# Refining a nanobody against an Amphi-Trp protein

The starting design is a nanobody that rests its CDR2 and CDR3 loops against the target, an Amphi-Trp domain-containing protein from Salinigranum.

Target sequence: MTDTDLPDDDTQRLIDRVREELDARSDVERFEVRPADTPGVVATVEGDGGTEHYHVTLERHPDGETKLHWATLGEEPGN

Starting nanobody: QVQLQESGGGLVQAGGSLRLSCAASGNISSLNGVGWYRQAPGKERELVASIILRRFRNYADSVKGRFTISRDNAKNTVYLQMNSLKPEDTAVYYCAASSVGSVDLLTLTESDYDYWGQGTQVTVSS

In silico complex, binder last:
């Protein structure tokens, strides 16, 4: 790949949705969202108290709704 | 095992301020949900404020802009700063904590909280 590796459409939609969620929060100063090595994305969130990393996936519920599922990956050391 | 003890409650006039503290006897920094609930006489217990996954703060609509949740991991303590208090804020306030590792909506339900304090009374006179 001489250009960038672009996420597939589902992953890009997940990135966009996670960015929208984080952008709406006043308790988030900076963030970065990128594809994970596994299904989902990794959100790196910086704010009051340091930097946290989250694995975020999209979960489909039986009623047809989809919801973000957040799991902590931990804090960076030395913060 | 985490044990929680609230302090800072009392009687205050409307428009006043109080700061509640929740001291933990265990390592609260590893808990992925901490929050404050309150229960007024004759009402169900309701969420006031929470910090979820160590980062994401939530507030009941009735307290937004007036209350601020914070935590100090070095002191193993969670705080609730309550400003512009109203008589309808009168309740017993409970500190709660949860060890859940993941969430769907950056919130928790009451049943997700594993540890509870005994409560501290806040009374706001008009």
């Amino acid at each position: 790949m001489t250009d960038t590796d672009l996420p597939d459409d589902d992953t890009q939609r997940l990135i966009d949705r996670v960015r929208e969620e984080l952008d709406a929060r006043s308790d988030v100063e900076r963030f970065e969202v990128r594809p994970a090595d596994t299904p989902g994305v990794v959100a790196t969130v910086e704010g009051d108290g340091g930097t946290e990393h989250y694995h975020v996936t999209l979960e489909r519920h039986p009623d047809g709704e989809t919801k973000l599922h957040w799991a902590t990956l931990g804090e960076e050391p030395g913060n | 095992q985490v044990q929680l003890q609230e302090s800072g409650g009392g009687l205050v006039q409307a428009g006043g301020s109080l700061r509640l503290s929740c001291a933990a006897s265990g390592n609260i920094s590893s808990l992925n949900g901490v929050g404050w609930y309150r229960q007024a006489p004759g009402k169900e217990r309701e969420l006031v404020a929470s910090i979820i996954l160590r980062r994401f703060r939530n507030y009941a609509d009735s307290v937004k802009g007036r209350f601020t949740i914070s935590r100090d991991n070095a002191k193993n303590t969670v705080y609730l700063q309550m400003n512009s208090l109203k008589p309808e804020d009168t309740a017993v306030y409970y500190c709660a904590a949860s060890s859940v590792g993941s969430v769907d909506l950056l919130t928790l339900t009451e049943s997700d909280y594993d540890y509870w304090g005994q409560g501290t009374q806040v009374t706001v006179s008009s």

Numbering runs sequentially along each chain and follows no antibody scheme. In CDR2, binder L53 lies against target Y54 and W70, while binder F56 nestles among target L22, R25, V28 and Y54. In CDR3, binder V103 pairs its backbone with that of target W70, and its neighbours meet target K67, H69 and A71 along the same strand. All structures and binding effects here come from computation, not measurement.

## Trial 1: D104R

D104R, in CDR3, is predicted to weaken binding. The aspartate sits near the like-charged target E59 but hydrogen-bonds to target H69. Arginine gives up that bond and leans on target H61 without pairing with E59, so reversing the charge apparently brings too little in return.

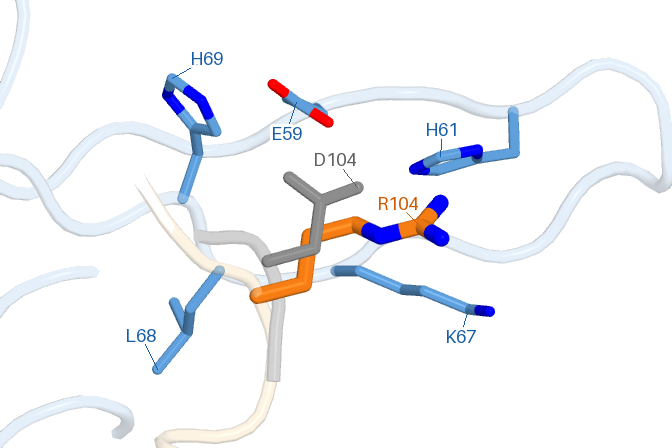
D104R beside target E59, H61 and H69, with the old side chain gray, the new one orange and target residues blue. Dashes in these pictures mark polar contacts in a single prediction; some don't hold up in repeat predictions, and the text doesn't count them.

## Trial 2: L105W

The CDR3 substitution L105W is predicted to be tolerated, with no clear gain. Tryptophan rests against target K67 as leucine does, and its larger ring finds no new partner. The starting design is kept.

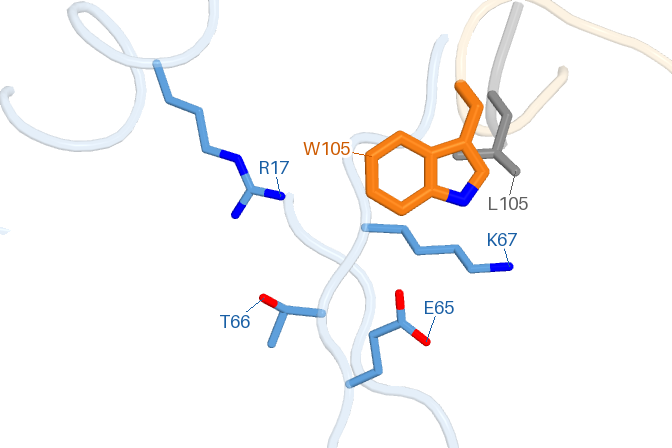
L105W with target R17, E65, T66 and K67.

## Trial 3: D104T

D104T is predicted to be advantageous. Threonine trades the hydrogen bond to target H69 for one to E59 and also contacts K67. A small neutral hydroxyl probably turns the repulsive glutamate into a partner. This becomes the best design so far.

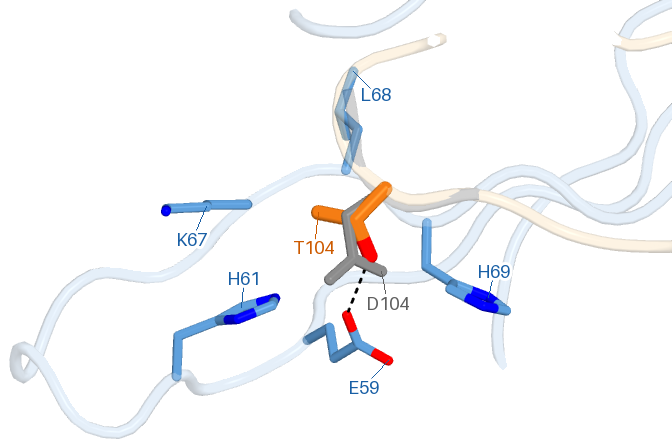
D104T with target E59, K67 and H69.

## Trial 4: T104Q

With T104Q, the nanobody is less likely to bind, by the model. Glutamine still hydrogen-bonds to target E59, but both it and binder L105 lose contact with target K67. The longer side chain seems to fit less snugly, and threonine stays.

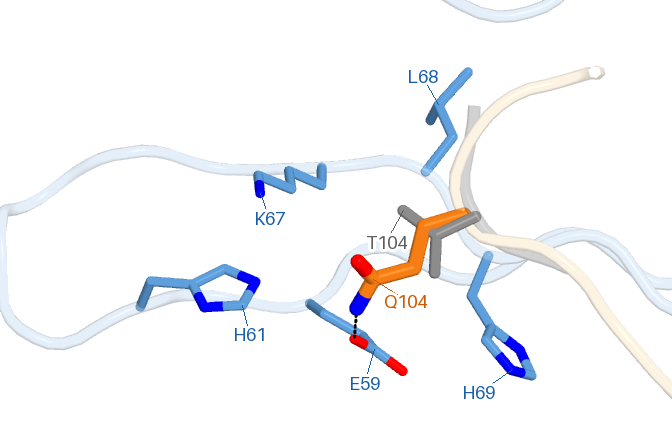
T104Q with target E59, K67 and H69.

## Trial 5: L53R

L53R, in CDR2, is predicted to be severely damaging. Leucine lies against target Y54 and W70 and bonds to Y54 through its backbone. The variant cannot be placed reliably, so its contacts are unknown, but a charged side chain may be a poor replacement on this aromatic patch.

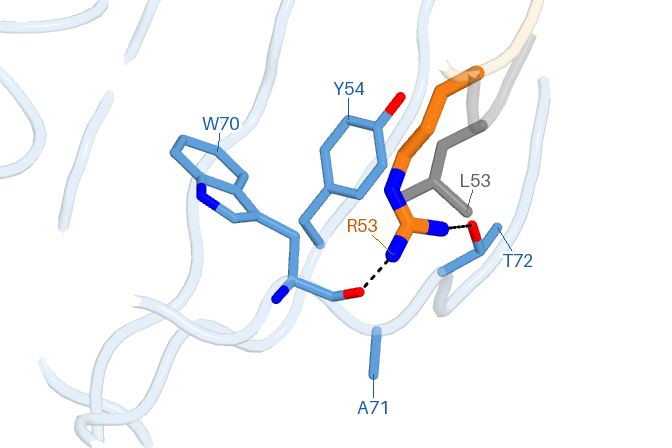
L53R with target Y54, W70, A71 and T72.

## Trial 6: S102F

Making S102F in CDR3 is predicted to be harmful. Serine hydrogen-bonds to target H69 and touches A71, whereas phenylalanine only leans on H69. Binder T104 also loses its bond to target E59, and binder L105 its contact with target K67. Gains elsewhere, including a bond from binder N58 to target R25, apparently fail to compensate.

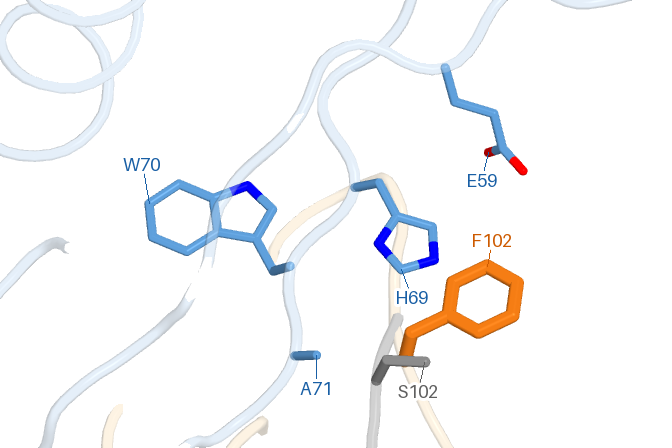
S102F with target E59, H69, W70 and A71.

## Trial 7: L53P

L53P is predicted to weaken binding greatly, and no dependable arrangement of the complex emerges. Proline lacks leucine's reach toward target Y54 and W70. It also constrains the backbone, which may disturb the hydrogen bond to Y54.

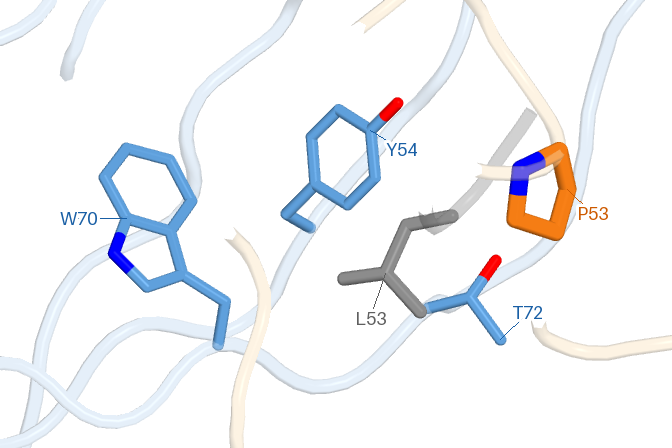
L53P, laid onto the earlier design's pose, with target Y54, W70 and T72.

## Trial 8: F56I

The CDR2 substitution F56I leaves the design far less likely to bind, by the model. The phenyl ring spans target L22, R25, V28 and Y54, bridging a helix, a loop and a strand. How the variant sits is uncertain, but isoleucine is plausibly too small to fill that space.

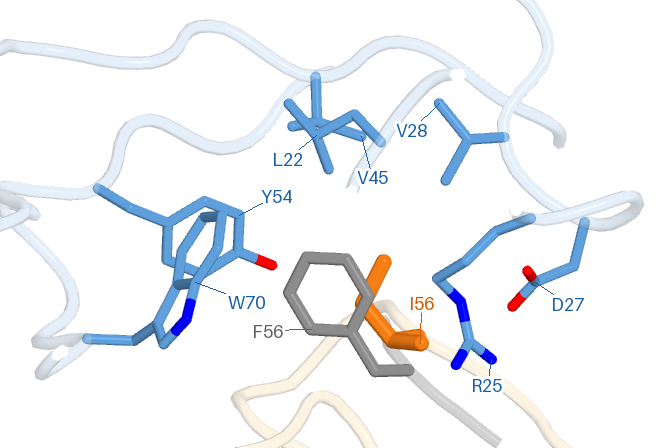
F56I with target L22, R25, V28 and Y54.

## Trial 9: L106M

L106M, in CDR3, is predicted to be damaging. Methionine keeps leucine's contact with target W70 and also reaches E21 and R25, while binder L53 and R54 come to touch target T72. These added contacts do not explain the result.

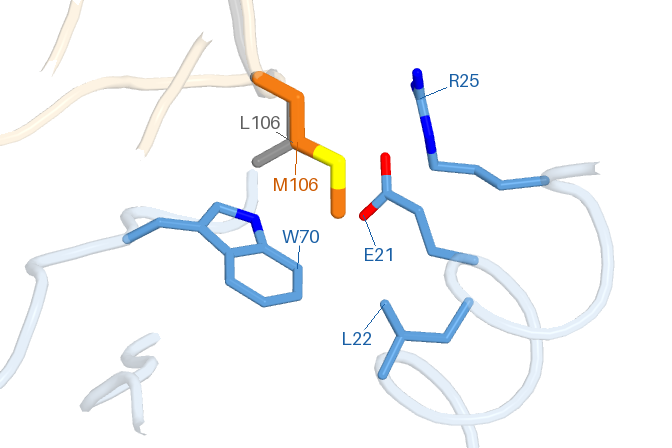
L106M with target E21, L22, R25 and W70.

## Trial 10: L105I

L105I is predicted to be harmful. In the best design so far, leucine touches target K67 and shares a backbone hydrogen bond with L68. Isoleucine merely grazes L68, and binder T104 loses its hold on target E59 and K67. Branching next to the backbone may push this stretch out of position.

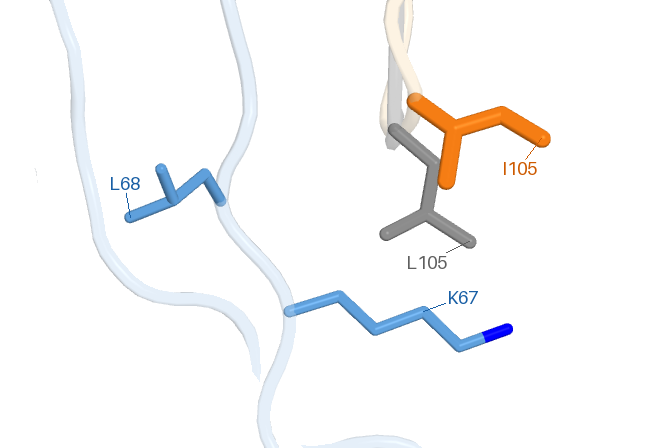
L105I with target K67 and L68.

## Trial 11: R55H

For R55H, in CDR2, the prediction is much weaker binding. Histidine keeps arginine's contact with target V45 and its bond to the G50 backbone, and adds contacts with G47, E52 and Y54. It hydrogen-bonds to Y54, and binder R57 gains a salt bridge with target D48. However, binder L53 loses its backbone bond to target Y54, which may outweigh these gains.

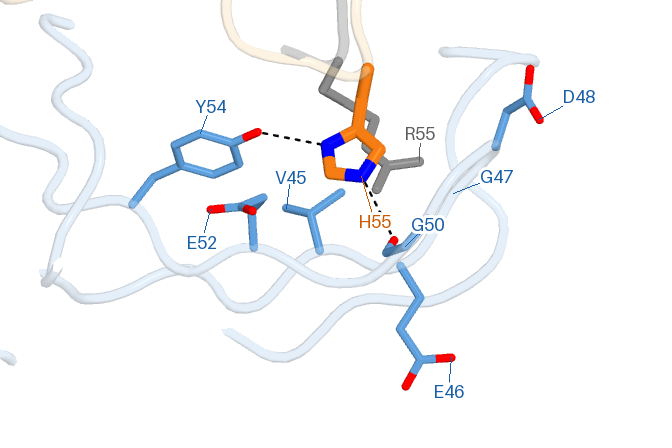
R55H with target V45, G47, G50, E52 and Y54.

## Trial 12: L105G

L105G is predicted to strengthen binding. Glycine gives up the contact with target K67 but keeps the backbone bond to L68, and binder T104 now settles against target E59. Alongside the tryptophan and isoleucine results, this suggests that backbone fit matters more here than side-chain surface. The best design so far now carries D104T/L105G.

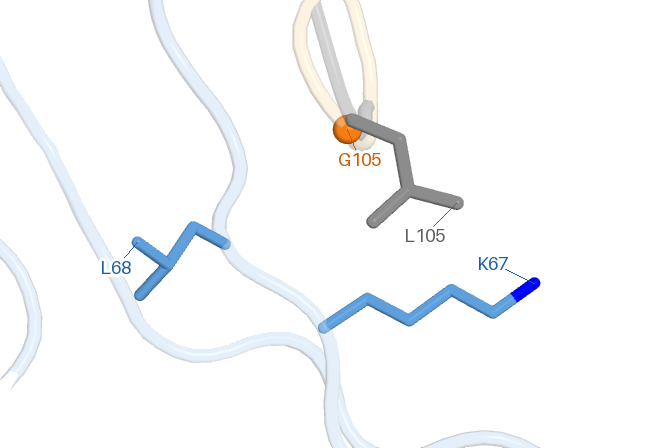
L105G with target K67 and L68.

## Trial 13: F56I

F56I, repeated on the updated design, is again predicted to be very damaging. Here phenylalanine contacts target L22, R25, V28, Y54 and W70, while isoleucine only brushes R25, D27 and Y54. Binder R55 and N58 pick up contacts, but these seem unable to replace the broad ring.

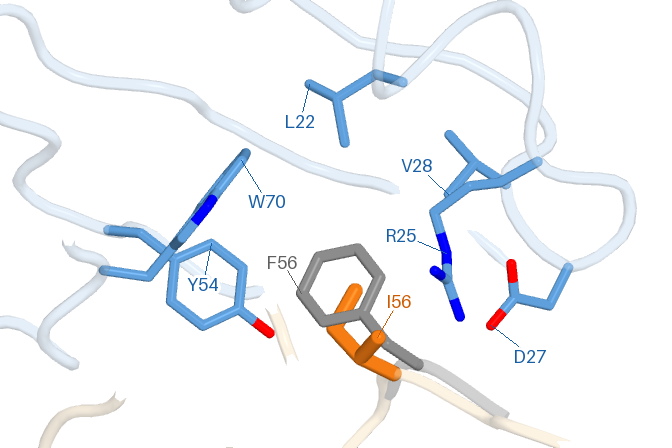
F56I with target L22, R25, D27, V28, Y54 and W70.

## Trial 14: G101N

G101N, in CDR3, is predicted to be harmless but brings no clear benefit. Either residue makes a backbone hydrogen bond with target T72, an interaction that needs no particular side chain. Glycine is retained.

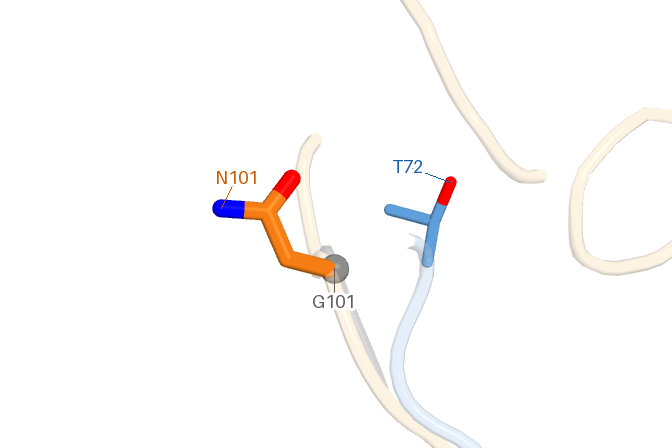
G101N with target T72.

## Trial 15: S99V

With S99V, also in CDR3, the design is about as likely to bind, by the model. Neither residue touches the target consistently. Binder R54 loses a salt bridge to target E52 at little apparent cost, and the substitution is not carried forward.

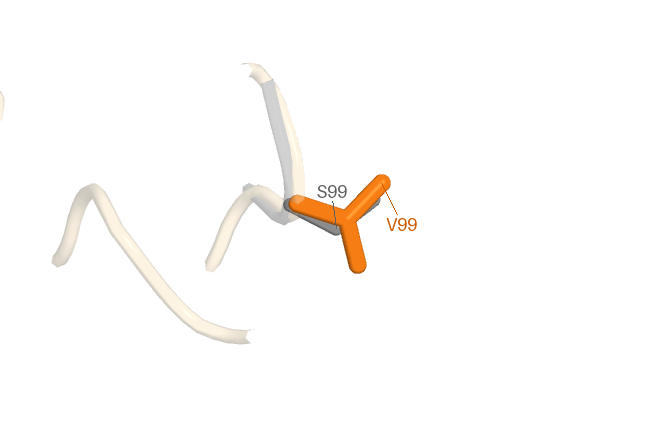
S99V, with no target residue near enough to be drawn.

## Trial 16: R55L/T109R

Together, R55L/T109R are predicted to be helpful. In CDR2, leucine drops arginine's bond to the target G50 backbone but extends its contact from V45 to G47 and E52, which may suit a compact nonpolar side chain. Binder position 109, in CDR3, has no lasting target contact before or after. Neither substitution is tested alone, so the credit belongs to the pair, and both join the best design so far.

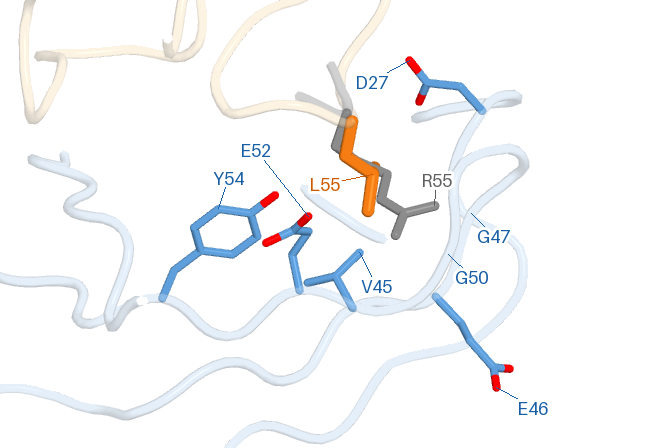
R55L with target V45, G47, G50 and E52.

## Trial 17: L53M/F56E

The pair L53M/F56E is predicted to be highly damaging. Methionine stays against target Y54 and W70, exchanging T72 for A71. Glutamate forms a salt bridge with target R25 but abandons the ring's contacts with L22, V28, V45 and Y54. Nearby contacts shift too, and binder R57 loses its backbone bond to target R25. Loss of the ring is a plausible cause, given F56I, but the two effects cannot be separated.

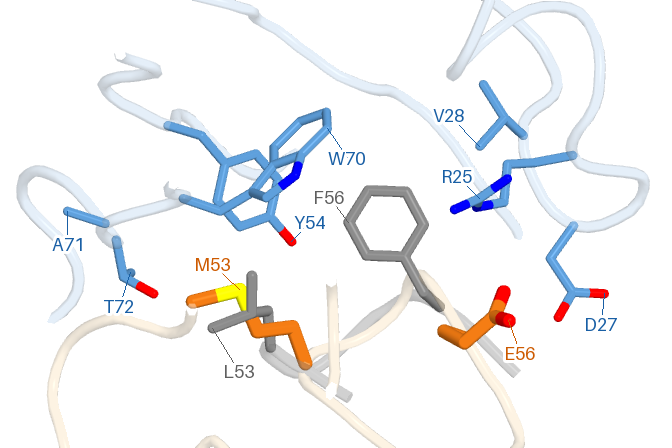
L53M/F56E with target R25, V28, Y54, W70 and A71.

## The resulting design

The overall best design comes from trial 16 and carries R55L/D104T/L105G/T109R. By the model, it is far more likely to bind than the starting nanobody, and its interface is predicted with confidence.

Final sequence: QVQLQESGGGLVQAGGSLRLSCAASGNISSLNGVGWYRQAPGKERELVASIILRLFRNYADSVKGRFTISRDNAKNTVYLQMNSLKPEDTAVYYCAASSVGSVTGLTLRESDYDYWGQGTQVTVSS

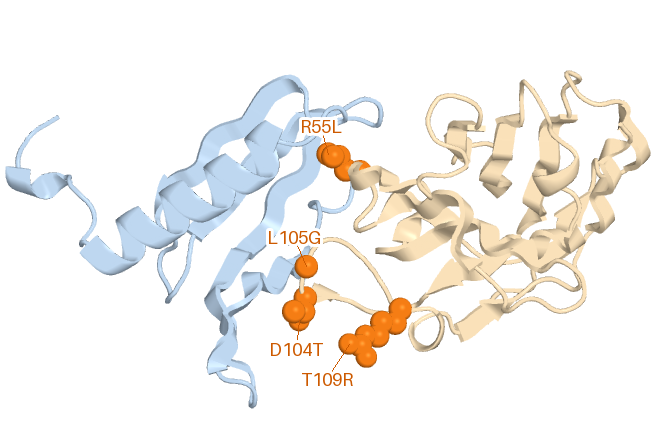
The whole final complex, with the target pale blue, the binder pale orange and side chains that differ from the start as orange spheres.

## What this target wants from a binder

In CDR2, the predictions favor hydrophobic anchors: leucine at 53 against target Y54 and W70, and phenylalanine at 56 among target L22, R25, V28, V45 and Y54. Leucine at binder position 55 is favored too, at least together with arginine at 109.

In CDR3, they favor backbone pairing with target L68 and W70, supported by small residues: serine at 102 for target H69, threonine at 104 for target E59, and glycine at 105. Leucine at binder position 106 is preferred to methionine against target W70.

The predictions argue most strongly against arginine or proline at binder position 53, histidine at 55 and loss of the ring at 56. They also disfavor phenylalanine at 102, long side chains at 104 and isoleucine at 105. Extra contacts alone are a poor guide, especially when they displace a neighbour's hydrogen bond.